Shaping a minibinder against an AsnC-type protein

The starting design was a helical minibinder of 92 residues, modelled against a face of helices, strands and loops on an HTH asnC-type domain-containing protein. Every structure and outcome here was computed, and no affinity was measured.

Target: MDLIDREILHLLQEDSTRSARELGAEVGLTPTPCWRRVQNLRREGIIQREVAILDPMRLSLGINALVQIRTNDHSAAWLEDFTAAIEEFPEIVEALRTSGEIDYMLRVVVPDIRAYDDFYKRLIERVALYDVRTIFEMEELKRTTSLPLDYATFQSA

Starting binder: GIEGIIERLRRYIEKNRDRYSEEQLMWLEILLFQLEQIDERFKRTGDLEERRKEISELFDSYDRPFRGEPRKFAIIRELRRELEKLFKEEEQ

Modelled complex:
């Protein structure tokens, strides 16, 4: 992995519709060697997948909530059940196990507070949770899928 | 407790929906939901200090959605005053 690969990844994180010709022009390569570098990054799994980024407000998905979960049950059975529940709810777009007092953090996207309340009731009925606290996003100050590549060290292919 | 204040806000939202933008209305409905959640936690825990803290922090966040519209913000100020009165009564 070298500086050319880093720049290719930077450009692709900005706009993945760039052709090998366009990328090559930016990094000083002709299309074939540029395309080969991109395919190598895909083969190694550095580029996982390419997806469209959607605007939830234009889709009338007006609620973005962070759900803080604490559990009294640390058994493998509970974790298996909780993990299964996460997969069943398309409203849950992110789920993290965290250190500290909060055991899990979910990001939930729904149209409005009525839909959130319906989701919340289904969640607590589906899986035993000790304490669930919701933080609603009031303002989005920054949102990006771009990783800070200046810190990156790549495993050689 | 705070059930009377919750019911006052619920009725206010029902009677005044047309006076608020969709975004402002959403934040009023979120306020109602959060007060209900705080009340439910209090009924389970009995922790007066935690409830007071949660409500104070909740209301601290609410000036932004109504910036520059003091008539629309008045209900939030009134509810906060009623809650503060309740908290003083509970200290006795």

The binder's second helix lay across the target's I63, I113, Y116, Y120 and F136. Its third helix offered acidic side chains to the target's R133 and, farther along, rested against M138. Below, substitutions are always in the binder, and each mutant is compared with the baseline, the best design up to that point.

The first mutant combined I55L and F87L, in the third and fourth helices, where neither residue had a lasting hold on the target. One would expect it to bind about as tightly as the baseline. The leucines made no steady contact either, and the loss of a salt bridge from binder R64 to target E139 had little apparent cost.

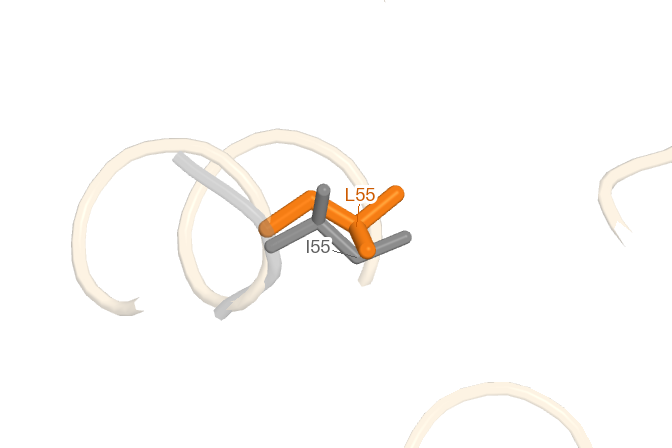
I55L is shown with no target residue near enough to draw; close-ups use gray for the old side chain, orange for the new and blue for the target. These views use one predicted model apiece and draw its polar contacts as dashes; the text goes by what most predictions agree on, which may be fewer bonds.

Next came I5P, F33W and K72I. Only F33 was at the interface, lying against the target's I113, Y116, D117 and F136. The predicted interaction was strengthened, and this mutant became the baseline. W33 kept those neighbors, reached Y120 and T134, and hydrogen-bonded to D117, although binder Q34 lost its bond to the T134 backbone. A broader ring with an NH donor plausibly suits this partly polar pocket, but the substitutions were not separated.

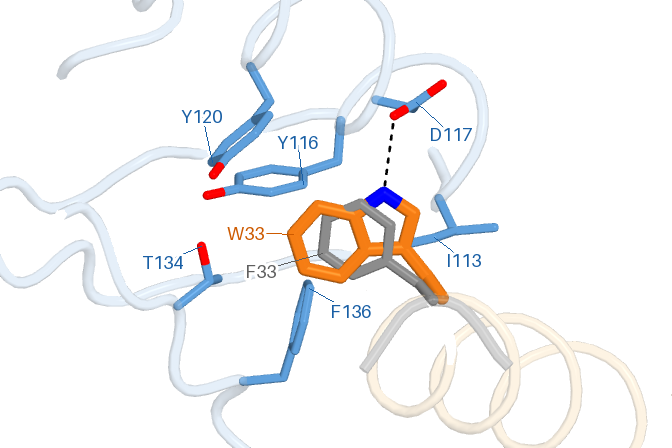
F33W is shown with target I113, Y116, D117, Y120, T134 and F136.

E29D, E54Q and R67Y followed. E29 grazed the target's I113, E54 formed a salt bridge with R133, and R67, in a loop, formed one with E139. In the model, the binder held the target less firmly. D29 remained marginal and Y67 kept a backbone hydrogen bond to E139, but both salt bridges were gone, the likeliest cause.

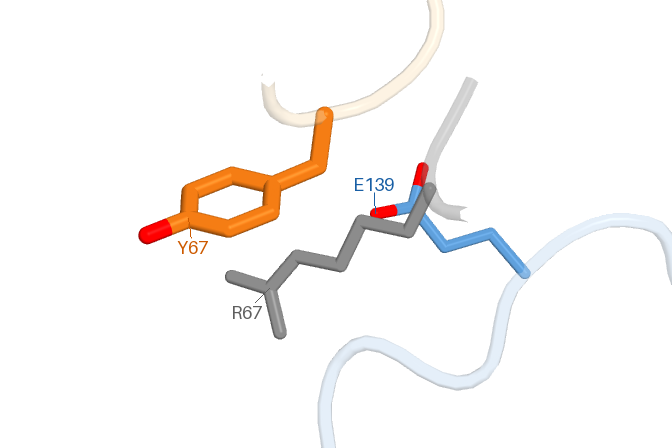
R67Y is shown beside target E139, with the old binder laid onto the new pose.

W27I, W33M and F66Y changed the aromatic residues covering the target's F136 to M138 stretch, the pocket by Y116, and M138, respectively. This was likely a far poorer binder than the baseline. It could not be placed reliably on the target, perhaps because smaller side chains could not cover the surface the tryptophans had.

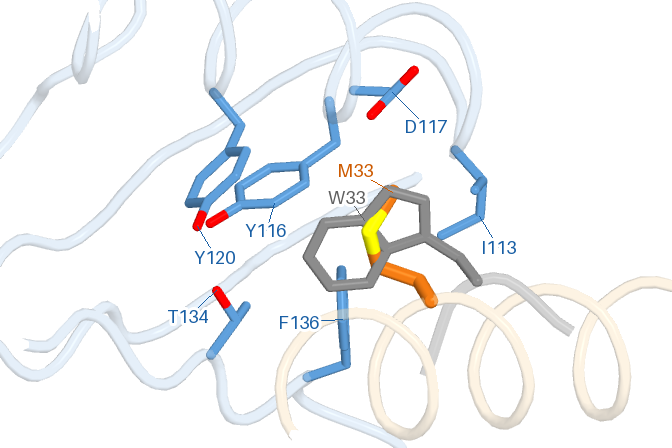
W33M is shown with target I113, Y116, D117, Y120, T134 and F136.

Another mutant carried I30E, E54P and Y62W. I30 sat among the target's I63, I113 and F136, E54 paired with R133, and Y62 leaned on M138. One would expect much weaker binding from this variant. No dependable binding arrangement emerged. Either a charge in a hydrophobic patch or a proline within a helix could explain that.

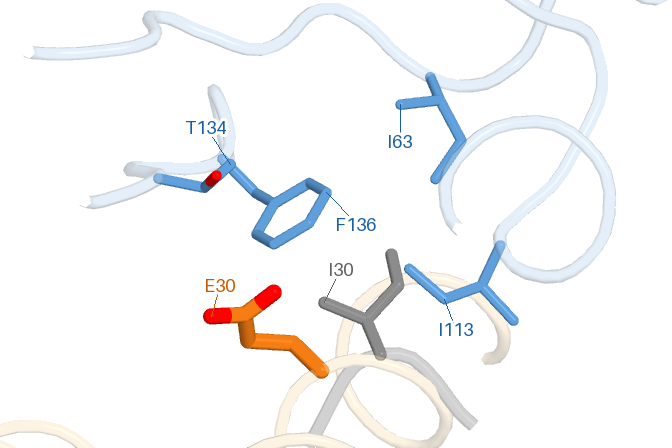
I30E is shown with target I63, I113, T134 and F136, the mutant laid onto the earlier design's pose.

W33F, Q34F and R41Q all fell in the second helix, where W33 filled its pocket, Q34 touched the target's F136, and R41 lay against the like-charged R133. The computed interaction was greatly weakened. The binder's position was again uncertain, leaving no contacts to interpret and no way to single out a substitution.

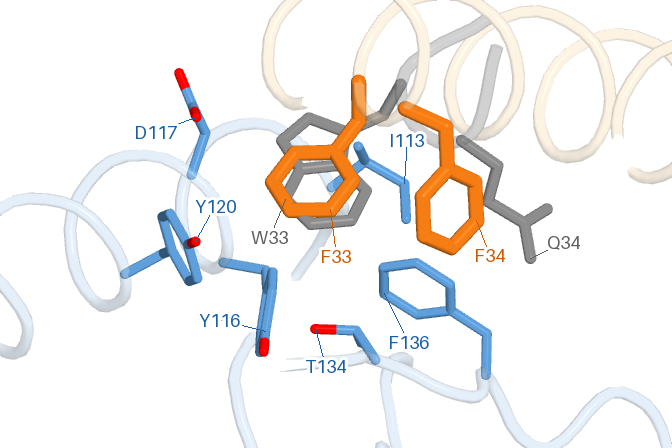
W33F and Q34F are shown with target I113, Y116, D117, Y120, T134 and F136.

P65K replaced a third-helix proline that had no consistent target contact in the baseline. With it, the binder was predicted to hold the target more firmly, and the substitution was kept. K65 lay against the target's M138, while binder F66 drew away from it. Lysine's long hydrocarbon stem may suit the methionine, and removing proline may also have eased the helix.

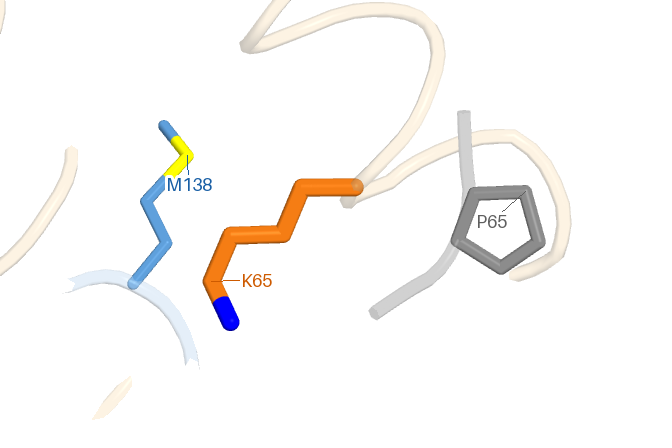
P65K is shown beside target M138.

I30L, Q37E and K65M altered the residue in the hydrophobic patch, a glutamine that brushed the target's Y120, and the new M138 contact. The result was likely a poorer binder. L30 and M65 kept their partners, E37 hydrogen-bonded to Y120 and T134, and binder R41 engaged D131 and V132, though binder W27 lost E137. The added bonds did not explain the decline; leucine's shape or an acid near the target's D117 might.

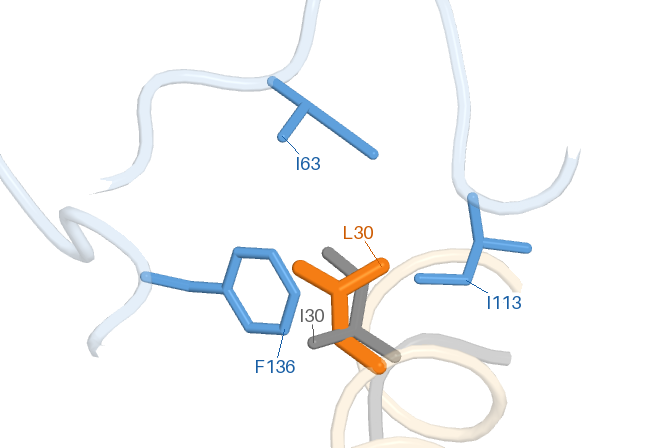
I30L is shown with target I63, I113 and F136.

Q37R and E50D changed that same glutamine and a glutamate paired with the target's R133. One would expect this variant to bind more tightly, and it became the baseline. R37 formed a salt bridge with D117 and lay against Y120, while D50 kept the R133 pairing. Binder R41 gained a salt bridge to D131 and a hydrogen bond to the V132 backbone. Since those had also appeared in the previous mutant, complementing D117 seemed the better explanation, though neither substitution was tried alone.

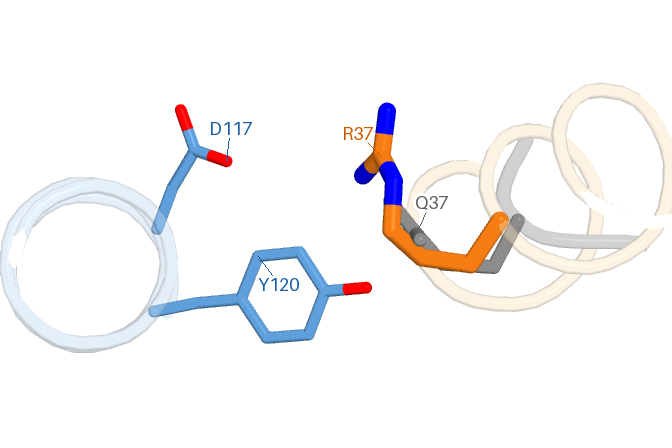
Q37R is shown with target D117 and Y120.

I30M and D50N then revisited the hydrophobic patch and the aspartate facing the target's R133. The modelled interaction was weakened. M30 touched the same residues as isoleucine, but neutral N50 only skimmed R133. The lost charge pair probably mattered, and methionine's flexibility may have contributed.

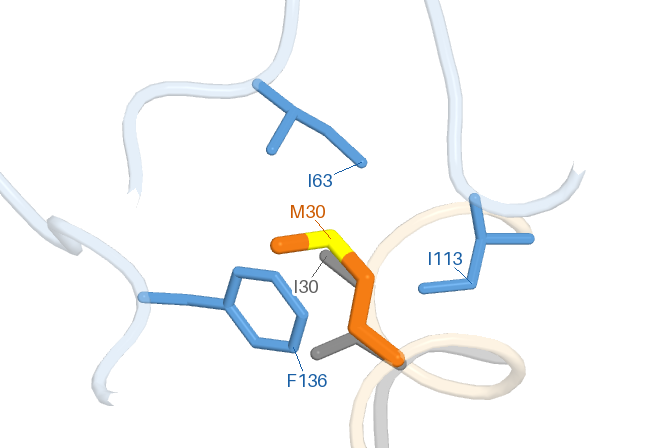
I30M is shown with target I63, I113 and F136.

I30F, Y62W and K65V changed the patch residue along with side chains resting on the target's M138. The binder's predicted hold was far less firm. All the new residues kept their partners, but binder W27 lost F136 and E137, and binder S61 lost M138. The larger rings may have pushed their neighbors off the surface.

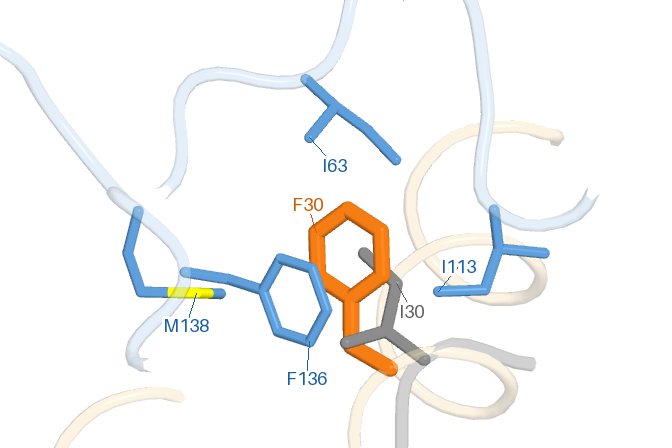
I30F is shown with target I63, I113, F136 and M138.

M26F and E29Q sat at the rim of the interface, where the original residues just reached the target's G62 and I113, respectively. This mutant was likely on par with the baseline, which stayed in place. F26 spread over G62, I63 and D112, while Q29 remained peripheral. Extra packing at this edge seemed to add little.

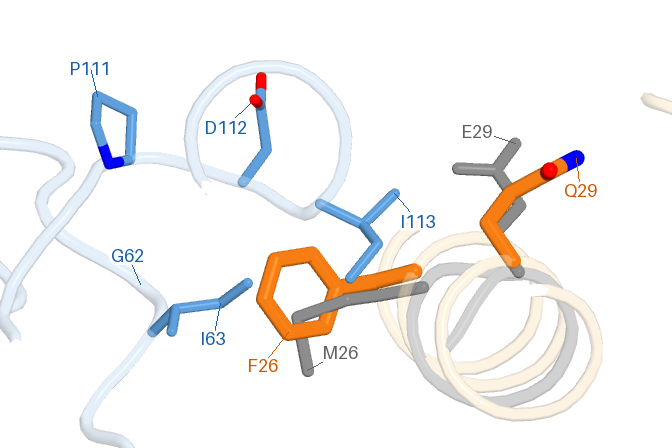
M26F and E29Q are shown with target G62, I63, P111, D112 and I113.

Q34K, on its own, replaced the glutamine lying against the target's F136. One would expect this variant to bind far more weakly. K34 still touched F136, and the modest shifts elsewhere, including binder S61 leaving M138, did not account for so large a drop. One possibility is that the site was too enclosed for a charge.

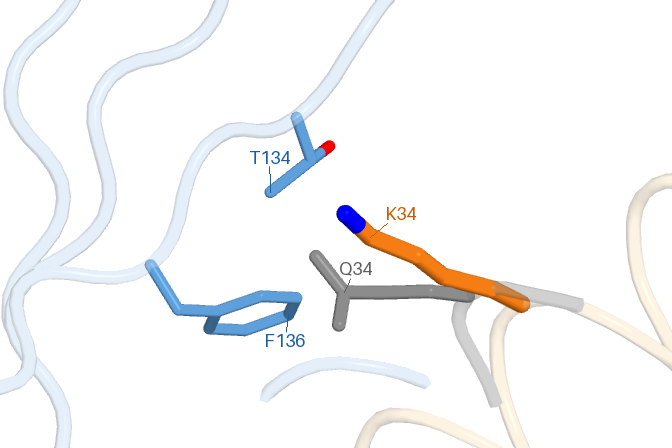
Q34K is shown with target T134 and F136.

R37M, E54K and Y62H changed the binder's partners for D117, R133 and M138, respectively. The predicted interaction was sharply weakened. M37 retained only Y120, K54 and H62 had no stable contacts, and binder R41 lost its links to D131 and V132. Removing salt bridges while placing a positive charge near R133 probably did much of the damage.

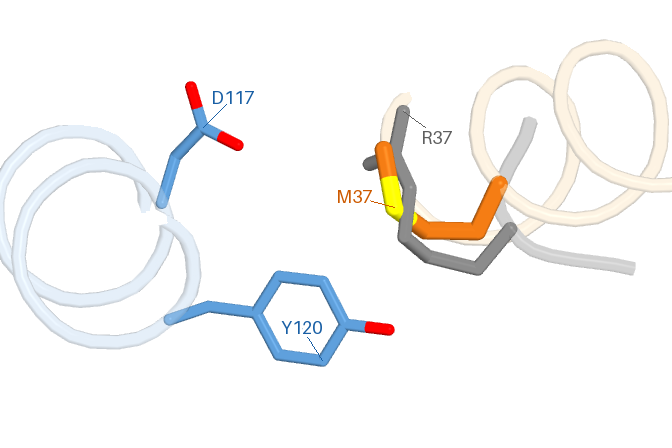
R37M is shown with target D117 and Y120.

R41K exchanged the arginine that engaged the target's D131, V132 and R133 for another basic residue. In the model, the binder held the target less firmly. K41 hardly reached D131, and binder D50 and E54 both lost their salt bridges to R133. Arginine's longer reach and flat guanidinium group apparently organized this cluster in a way that charge alone could not.

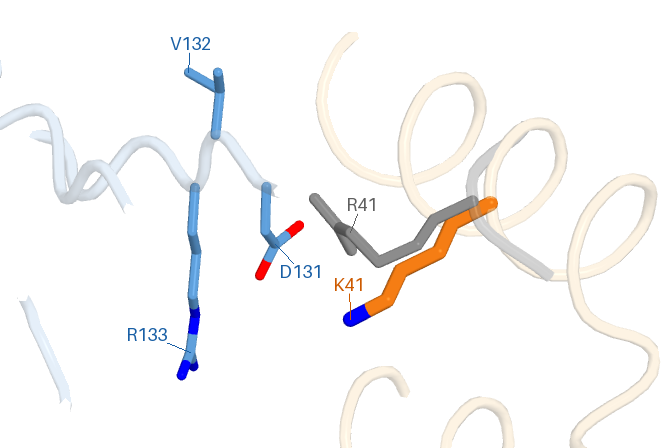
R41K is shown with target D131, V132 and R133.

E54V replaced the glutamate paired with the target's R133, making what was likely a poorer binder. V54 had only a glancing contact, and binder R41 lost its bond to the V132 backbone. As with the earlier changes here, the result suggested that this position needed its acid.

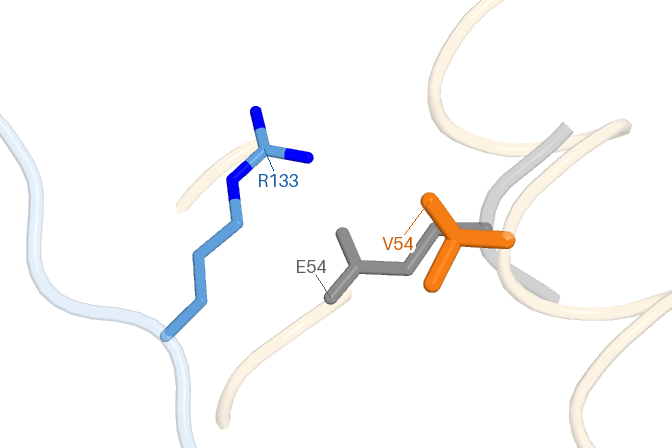
E54V is shown beside target R133.

E29R, I30V and R37Q altered the rim residue near the target's I113, the patch residue and the partner of D117. One would expect weaker binding than the baseline's. R29 stayed marginal, the shorter V30 no longer reached I63, and Q37 gave up the salt bridge. Either loss could have been responsible.

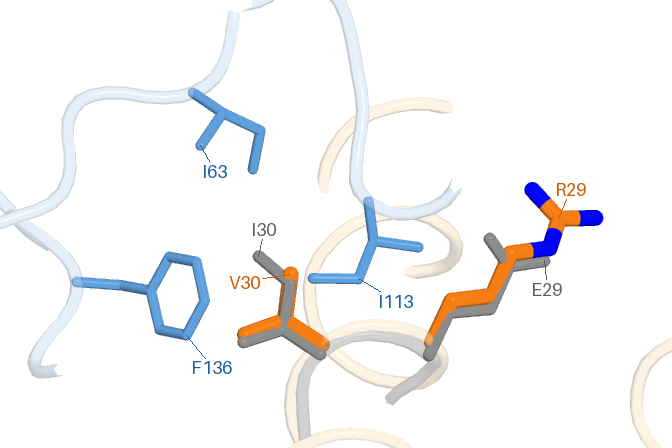
I30V and E29R are shown with target I63, I113 and F136.

R19K and Y62F changed a first-helix residue off the interface and the tyrosine on the target's M138. The computed interaction was preserved, and the baseline was unchanged. K19 stayed clear of the target, F62 still rested on M138, and binder Q34 regained its bond to the T134 backbone. The tyrosine hydroxyl appeared dispensable.

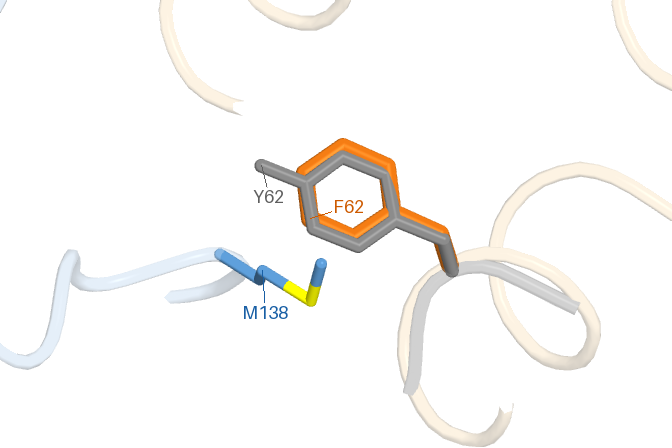
Y62F is shown beside target M138.

The best design overall carried I5P, F33W, Q37R, E50D, P65K and K72I. It was predicted to bind far better than the starting design, with a confidently modelled interface.

Final binder: GIEGPIERLRRYIEKNRDRYSEEQLMWLEILLWQLERIDERFKRTGDLEDRRKEISELFDSYDRKFRGEPRIFAIIRELRRELEKLFKEEEQ

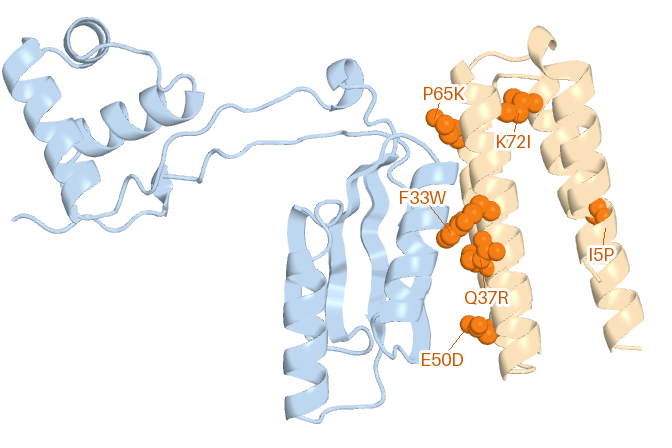
The final complex is shown with the target in pale blue, the binder in pale orange and side chains that differ from the start as orange spheres.

For this target, the predictions favor a hydrophobic center built from binder W27 over F136 to M138, I30 among I63, I113 and F136, and W33 in the pocket by Y116 and D117, with neutral Q34 alongside. Beside it they favor matched charges: R37 for the target's D117, arginine specifically at 41 for D131, and acids at 50 and 54 for R133. The target's M138 is best covered by binder S61, tyrosine or phenylalanine at 62, and lysine at 65.

The predictions argue against lysine at 34 or 41 and against losing the acids facing R133. Shrinking the tryptophans, replacing I30, or putting tryptophan or histidine at 62 also looked unfavorable, though those were tried only in combinations. Extra contacts at the rim brought no predicted gain.